Edits to a minibinder against peptidyl-tRNA hydrolase

The target was peptidyl-tRNA hydrolase from Alphaproteobacteria, with this sequence: MRLYAVLRGDLIMSEGKSNAQAGHAYVDALLLSLTDPDPEIRARAEAYAALRPGTKICLDGGGHARLERLADRFEATGIPCARIVDQGHVEPPHFDGSPVLTALGVGPFLKSDTPRALRRLSMWRGGARGRCAMS

The starting binder, which served as the first reference, was: NLSEAAIKKPLAEFVKHFKKFTKGYDADKFGKKLYKLLKKMSPKQLMKMMEKEAKRLIKQGKMPPMAFNDARLLMEDFLYDVFDPQ

Folding the sequences together gives this model.
């Protein structure tokens, strides 16, 4: 049973900032699933909450447009999805106080039931398209 | 072998979102071209062709340069949805 956060890999975020966005995503995804009209979605959410701790996966979603497409796909298929919008935060170059979509939260799912759209994503390695290039 | 069922929904979604990156470009016509080429070209060849088209649109002022990376991600998702086994 796994809970998923999908973060903006194209944004420069401090470790604390990205951790907080993932935290918001996990919490809101679980709360949405606990209250979903579908009893199977609720049952999975309750089972996940009882694990303490439940497995949490953090993925790199790439950019804003990709997160929007993922969220739209989940909504269209009846999968509750939390959109984490950062507001009022100022941290140049990406955060000027305007709303910024920073993360999605989705799940929990059994590993075998994880949507293909999530399984293809890379693990989170930090902002600005993963930290492959070192100074 | 690609069936019509395997192509139709991913292609419609690609065209819908690719339009959002462009101005004055016939994305529906591009979609019809892609439908024909999906039967003839590999995923790697298609990726190169689609990237080349996006670069051409940028030179023509029909796509913002800052949208290029998002367009590439859309192309990757499209090809994954069409060619990658379940």
């Amino acid at each position: 049973m796994r809970l998923y956060a999908v973060l903006r890999g194209d944004l420069i975020m401090s470790e604390g900032k990205s951790n907080a966005q993932a935290g918001h995503a996990y919490v809101d995804a679980l709360l949405l699933s606990l209250t979903d009209p579908d009893p199977e979605i609720r049952a999975r959410a309750e089972a996940y909450a009882a694990l303490r701790p439940g497995t949490k996966i953090c993925l790199d979603g790439g950019g804003h447009a990709r997160l929007e497409r993922l969220a739209d796909r989940f909504e269209a298929t009846g999968i509750p999805c939390a959109r984490i919008v950062d507001q009022g935060h100022v941290e140049p170059p990406h955060f000027d106080g305007s709303p910024v979509l920073t993360a999605l939260g989705v799940g929990p799912f059994l590993k075998s039931d994880t949507p293909r759209a999530l399984r293809r994503l890379s693990m989170w390695r930090g902002g600005a398209r993963g930290r492959c290039a070192m100074s | 072998n690609l069936s019509e069922a395997a192509i139709k929904k991913p292609l419609a979604e690609f065209v819908k979102h690719f339009k959002k990156f462009t101005k004055g470009y016939d994305a529906d016509k591009f979609g019809k071209k892609l439908y024909k080429l999906l039967k003839k070209m590999s995923p790697k060849q298609l990726m190169k062709m689609m990237e080349k088209e996006a670069k051409r649109l940028i030179k023509q002022g029909k796509m913002p340069p800052m949208a290029f990376n998002d367009a590439r991600l859309l192309m990757e998702d499209f090809l994954y949805d069409v060619f990658d086994p379940q």

All structures and binding effects described here were predicted by computation, and none was measured in a laboratory.

The first mutant changed D to L at position 77 and D to Y at position 84 of the binder. It was predicted to perform far worse against the target than the reference. D77, on helix 4, had formed salt bridges with the target's R66, R69 and R120, while the backbone of D84, in the tail beyond that helix, had hydrogen bonded to target R116. The mutant could not be placed with confidence. Removing carboxylates from an arginine-rich site was a likely cause, though neither edit could be blamed alone.

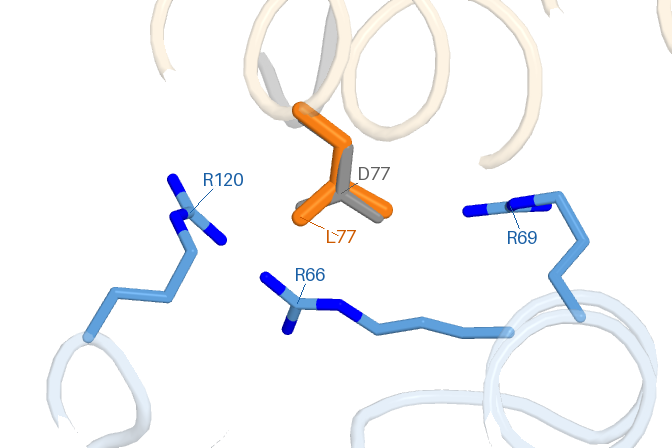
D to L at position 77 with target R66, R69 and R120; in the close-ups, the old side chain is gray, the new one orange and target residues blue. Each close-up shows one of several predicted models, with close polar atoms joined by dashes; some don't hold up in repeat predictions, and the text doesn't count them.

The next mutant carried E to Q at position 13 and Y to Q at position 80. Its predicted binding was much weaker than that of the reference. E13, on helix 1, had paired with target R73, and Y80, on helix 4, had rested against target R116 and R120, with a backbone hydrogen bond to R116. No reliable pose emerged. Glutamine offers neither glutamate's charge nor tyrosine's flat ring, and either loss might have mattered.

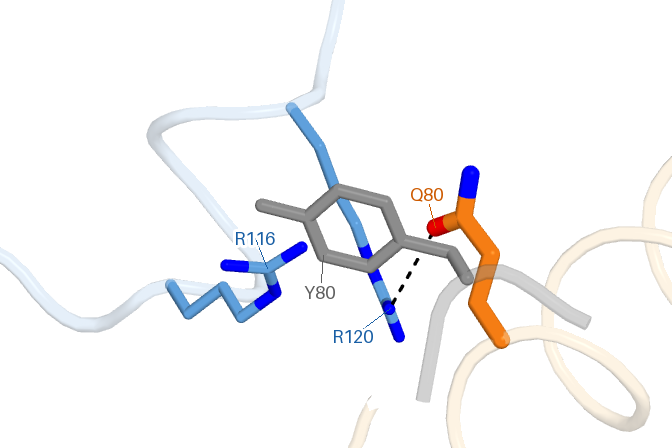
Y to Q at position 80, with target R116 and R120.

When K to A at position 9 and R to Y at position 72 were modeled together, the complex was stabilized. Neither position, on helices 1 and 4 respectively, held a steady contact with the target before or after, but binder E76 gained a salt bridge to target R66. Shedding positive charge may have eased the approach to a positive surface, although the contacts could not establish that. Both edits were carried forward in the new reference.

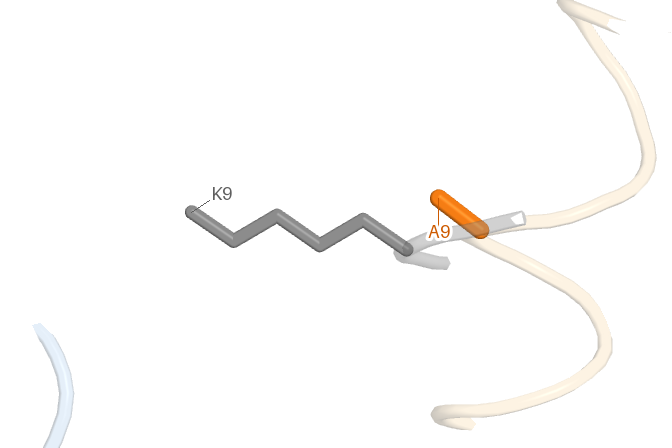
K to A at position 9, with no target residue near enough to be drawn.

The binder bearing D to Q at position 84 was predicted to engage the target far less tightly than the reference did. D84 had hydrogen bonded to target R116 through its backbone, which glutamine could in principle also do, yet the mutant found no dependable binding position. I would infer that the negative charge near R116 mattered, or that aspartate helped to shape the tail.

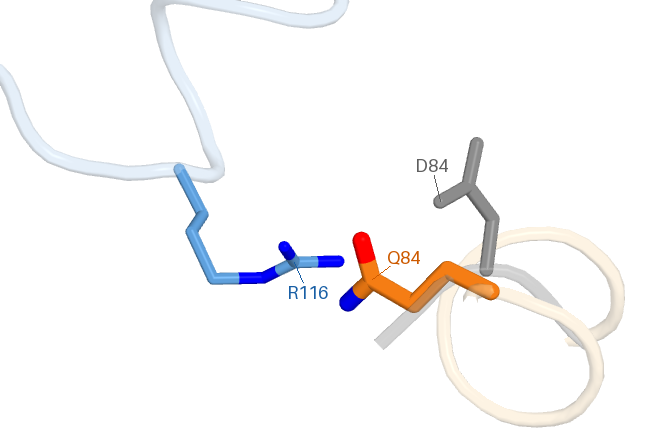
D to Q at position 84, with target R116.

With D to N at position 70 and L to F at position 74, both on helix 4, the computed affinity fell well below that of the reference. D70 had lain against target A65 and hydrogen bonded to its backbone, and L74 had leaned on target R69. The modeling left the mutant's placement uncertain. A65 lies near the start of a target helix, where exposed backbone NH groups favor a carboxylate, so asparagine may have been a poorer partner. The larger phenylalanine may also have crowded R69.

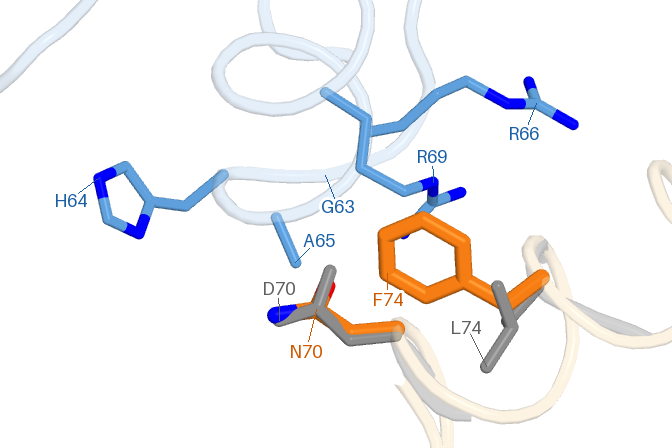
D to N at position 70 and L to F at position 74, with target residues including A65 and R69.

The predicted effect of N to S at binder position 69 was detrimental. In the reference, this helix 4 asparagine had hydrogen bonded to the backbone of target G62. Serine kept no steady contact, presumably because it was too short to reach, and the salt bridge from binder E76 to target R66 also disappeared.

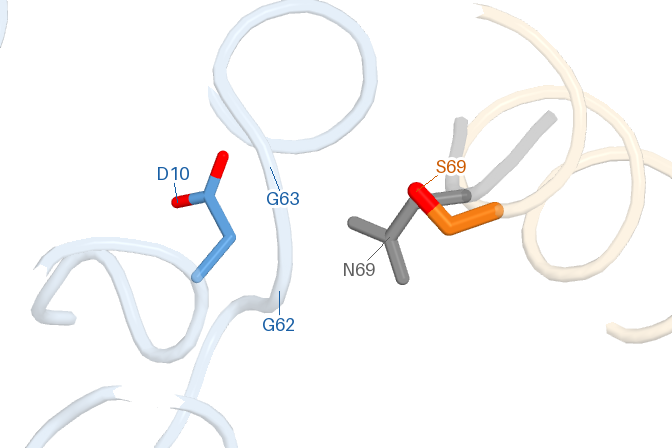
N to S at binder position 69, with target D10, G62 and G63.

Against the target, the mutant with E to M at position 13 did far worse than the reference in the prediction. E13 had made a salt bridge with target R73, and with methionine there the complex had no trustworthy pose. Methionine has similar reach but no charge, so this single edit suggested that the ion pair was an important anchor for helix 1.

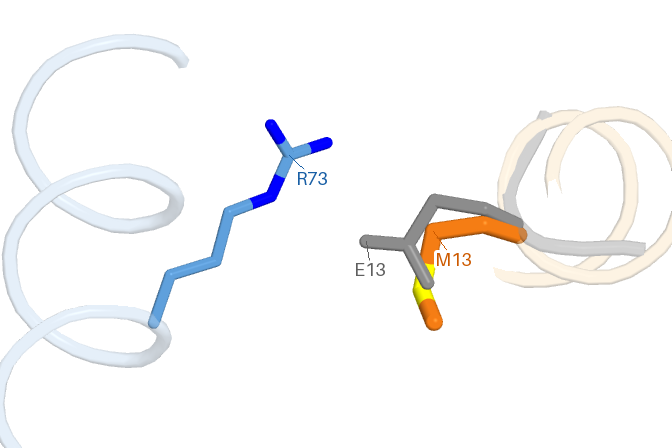
E to M at position 13, with target R73.

The mutant with Y to M at position 80 was expected to bind much less strongly than the reference. Tyrosine had lain against both R116 and R120 of the target. Methionine touched only R120, to which its backbone also hydrogen bonded, and binder D81 picked up a salt bridge to R120. The new contacts evidently did not compensate. A flat ring may suit these arginines better than a flexible chain, since it can stack against their side chains.

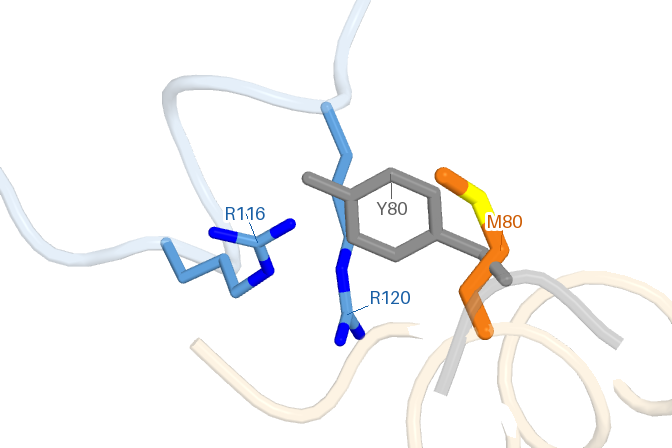
Y to M at position 80, with target R116 and R120.

Modeling H to E at position 17 together with Q to K at position 86 strongly destabilized the complex. H17, on helix 1, had rested on target R69, and the backbone of the terminal Q86 had hydrogen bonded to target R116. The mutant had no well-defined pose. Lysine could have been repelled by R116, while glutamate, despite its suitable charge, may not have replaced the histidine ring against R69.

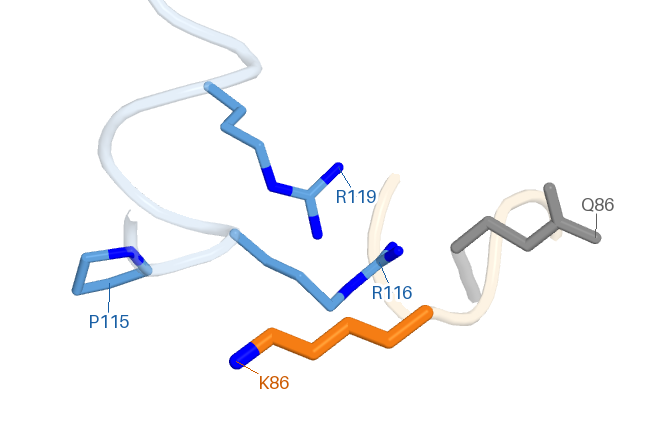
Q to K at position 86, with target P115, R116 and R119.

A binder bearing H to Q at position 17 and D to Q at position 77 was predicted to hold the target far more loosely than the reference. The edits removed the ring beside target R69 and the charge that had linked target R66, R69 and R120, and no convincing complex resulted. Glutamine can hydrogen bond to arginine but cannot balance its charge, which made position 77 my stronger suspect, though the edits were not separated.

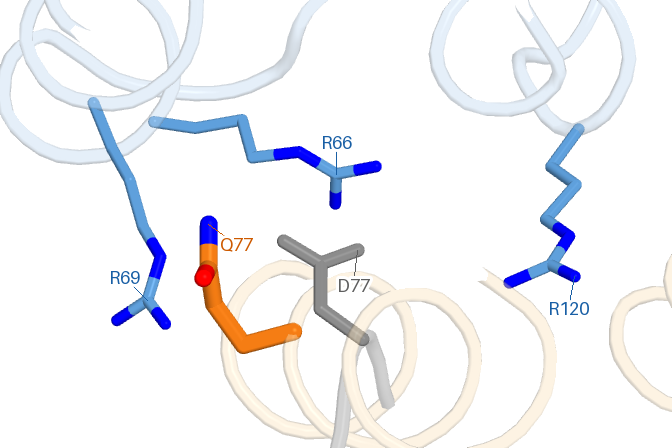
D to Q at position 77, with target R66, R69 and R120.

For F to Y at position 21 combined with L to K at position 74, the modeled affinity was far lower than the reference's. F21, on helix 1, had made a nonpolar contact with target A65, and L74 had sat against target R69. Again the binder could not be positioned reliably. Lysine would put a positive charge beside an arginine, and tyrosine's hydroxyl may have fitted poorly near the alanine.

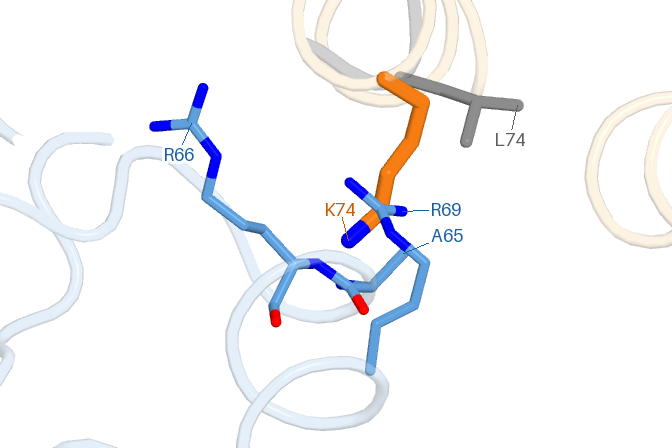
L to K at position 74, with target A65, R66 and R69.

The computed effect of L to E at binder position 73 was beneficial. Leucine, on helix 4, had packed against target G62 and R66. Glutamate preserved that packing and added a hydrogen bond to the backbone of target G63, while the backbone of binder Y80 regained its bond to target R116. A glycine-rich loop leaves its main chain accessible, and glutamate apparently had the length to exploit that, along with a charge suited to the surroundings. This mutant became the reference.

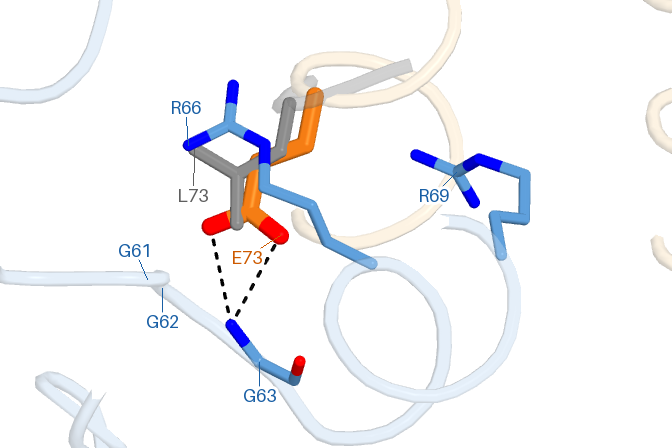
L to E at binder position 73, with target residues including G62, G63 and R66.

The mutant with D to E at position 28 and Y to F at position 80 was predicted to perform on par with the reference. Position 28, on helix 2, had no steady target contact in either form. Phenylalanine still lay against target R116 and R120, although the backbone hydrogen bond to R116 was absent. The ring thus seemed to matter more than the hydroxyl. Neither edit was kept.

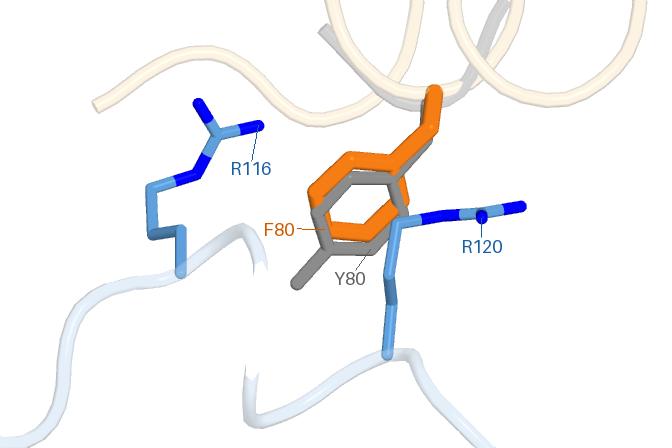
Y to F at position 80, with target R116 and R120.

With E to Q at position 76 and Y to H at position 80, predicted binding was about as strong as the reference's. The salt bridge from position 76, on helix 4, to target R66 became a hydrogen bond. Histidine left target R116, packing on R120 and hydrogen bonding to it through the backbone, and binder D81 replaced D77 as the salt bridge partner of R120. Methionine at 80 had made similar contacts at a large predicted cost, so contacts alone did not explain the difference; the aromatic ring or the other edits present might. The reference was unchanged.

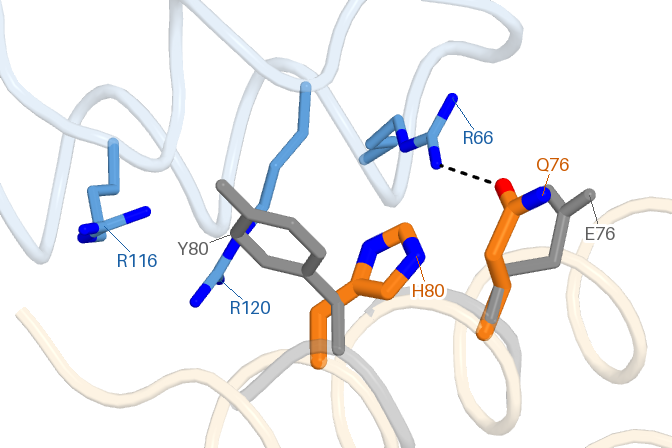
Y to H at position 80 and E to Q at position 76, with target R66, R116 and R120.

When E to S at position 76 and D to E at position 84 were modeled, the complex became more stable. Serine gave up the salt bridge with target R66 and hydrogen bonded to target R120. D84 had only grazed target R116 in the reference, whereas E84 made a backbone hydrogen bond to it and retained the negative charge. Together the edits may have seated the binder better against R116 and R120. Both went into the new reference.

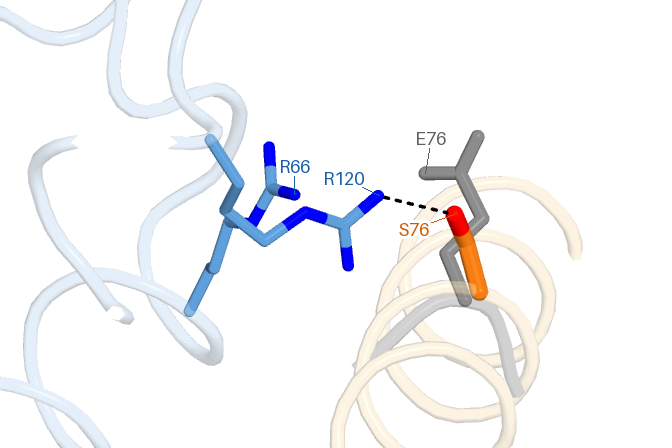
E to S at position 76, with target R66 and R120.

The binder bearing Y to D at position 72 and L to D at position 74 was expected to engage the target much less tightly than the reference. Y72 had no steady target contact, L74 had packed against target R69, and the mutant yielded no credible pose. Added negative charge was therefore not sufficient. Aspartate lacks leucine's nonpolar surface and is a poor helix former, so the pair may have spoiled the packing or weakened helix 4.

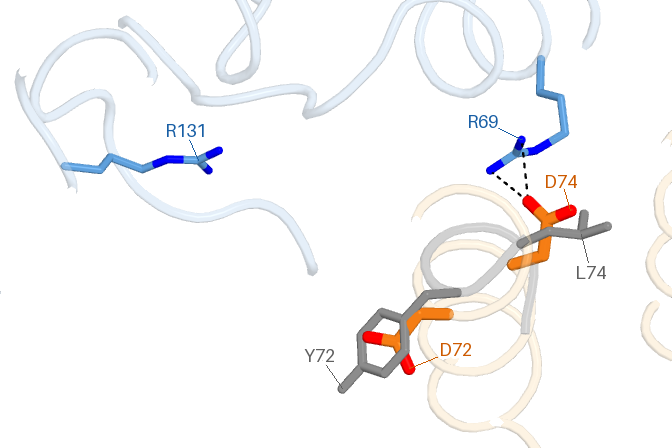
L to D at position 74 and Y to D at position 72, with target R69 and R131.

With Y to R at position 80 and D to E at position 81, the predicted affinity dropped far below that of the reference. R80 left target R116, and although it packed on and hydrogen bonded to target R120, it brought like charges close together. Position 81, on helix 4, traded its salt bridge with target R73 for bridges to R116 and R120. Binder S76 and D77 lost their bonds to R120, and the backbone bond of E84 moved from R116 to R120. Repulsion and the disturbed network plausibly outweighed the new contacts.

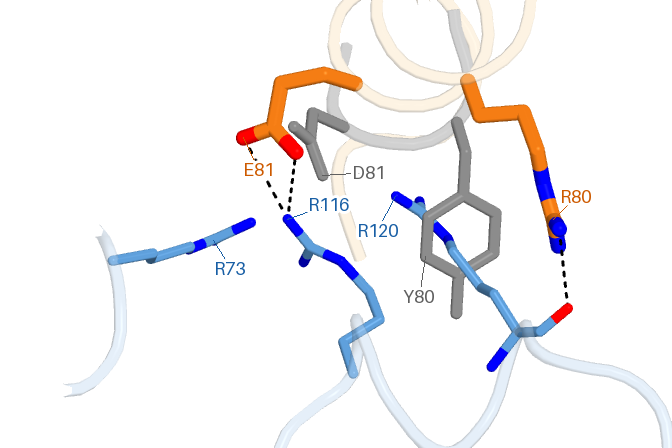
Y to R at position 80 and D to E at position 81, with target R73, R116 and R120.

The modeled effect of N to D at binder position 69 together with D to W at position 77 was severely detrimental. N69 had only brushed target R131 in this reference, whereas D77 had bridged target R66, R69 and R120. No pose could be assigned with confidence. A bulky, neutral indole among those arginines was the likelier cause, although position 77 was never edited alone.

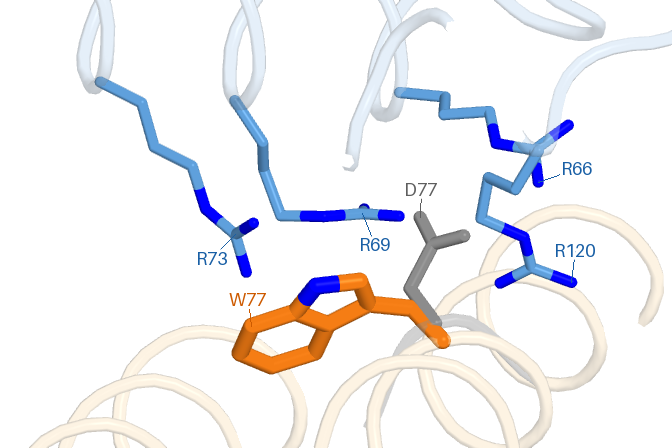
D to W at position 77, with target R66, R69, R73 and R120.

The best design overall carried K to A at position 9, R to Y at 72, L to E at 73, E to S at 76 and D to E at 84. It was predicted to bind far better than the starting binder, with a confidently modeled interface, and its sequence was: NLSEAAIKAPLAEFVKHFKKFTKGYDADKFGKKLYKLLKKMSPKQLMKMMEKEAKRLIKQGKMPPMAFNDAYELMSDFLYDVFEPQ

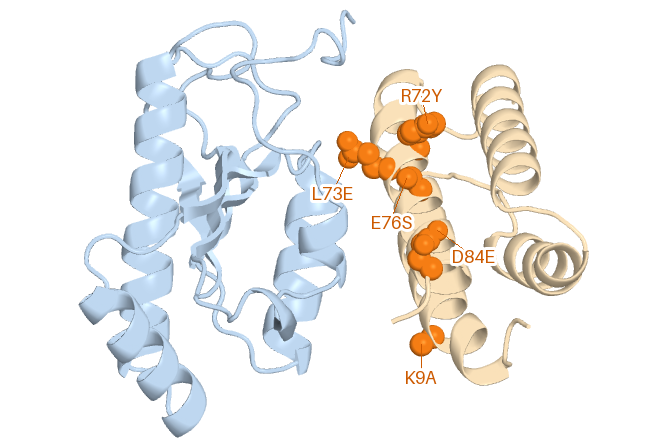
The final complex, with the target in pale blue, the binder in pale orange and the side chains that differ from the start as orange spheres.

For this arginine-rich site, the predictions favored well-placed acidic side chains on the binder: D77 among target R66, R69 and R120, E13 and D81 toward target R73, E73 at the backbone of target G63, and an acid at position 84 near target R116. They favored an aromatic ring at binder position 80, against R116 and R120, and accepted a small polar residue at 76. They also supported retaining the binder's N69, its H17 and L74 against target R69, and its F21 and D70 against target A65, though the evidence for all but N69 came from paired edits. They argued against neutralizing the acids at 13, 77 or 84, placing positive charges beside the target's arginines, and replacing the packing residues with charged ones, even of the complementary sign.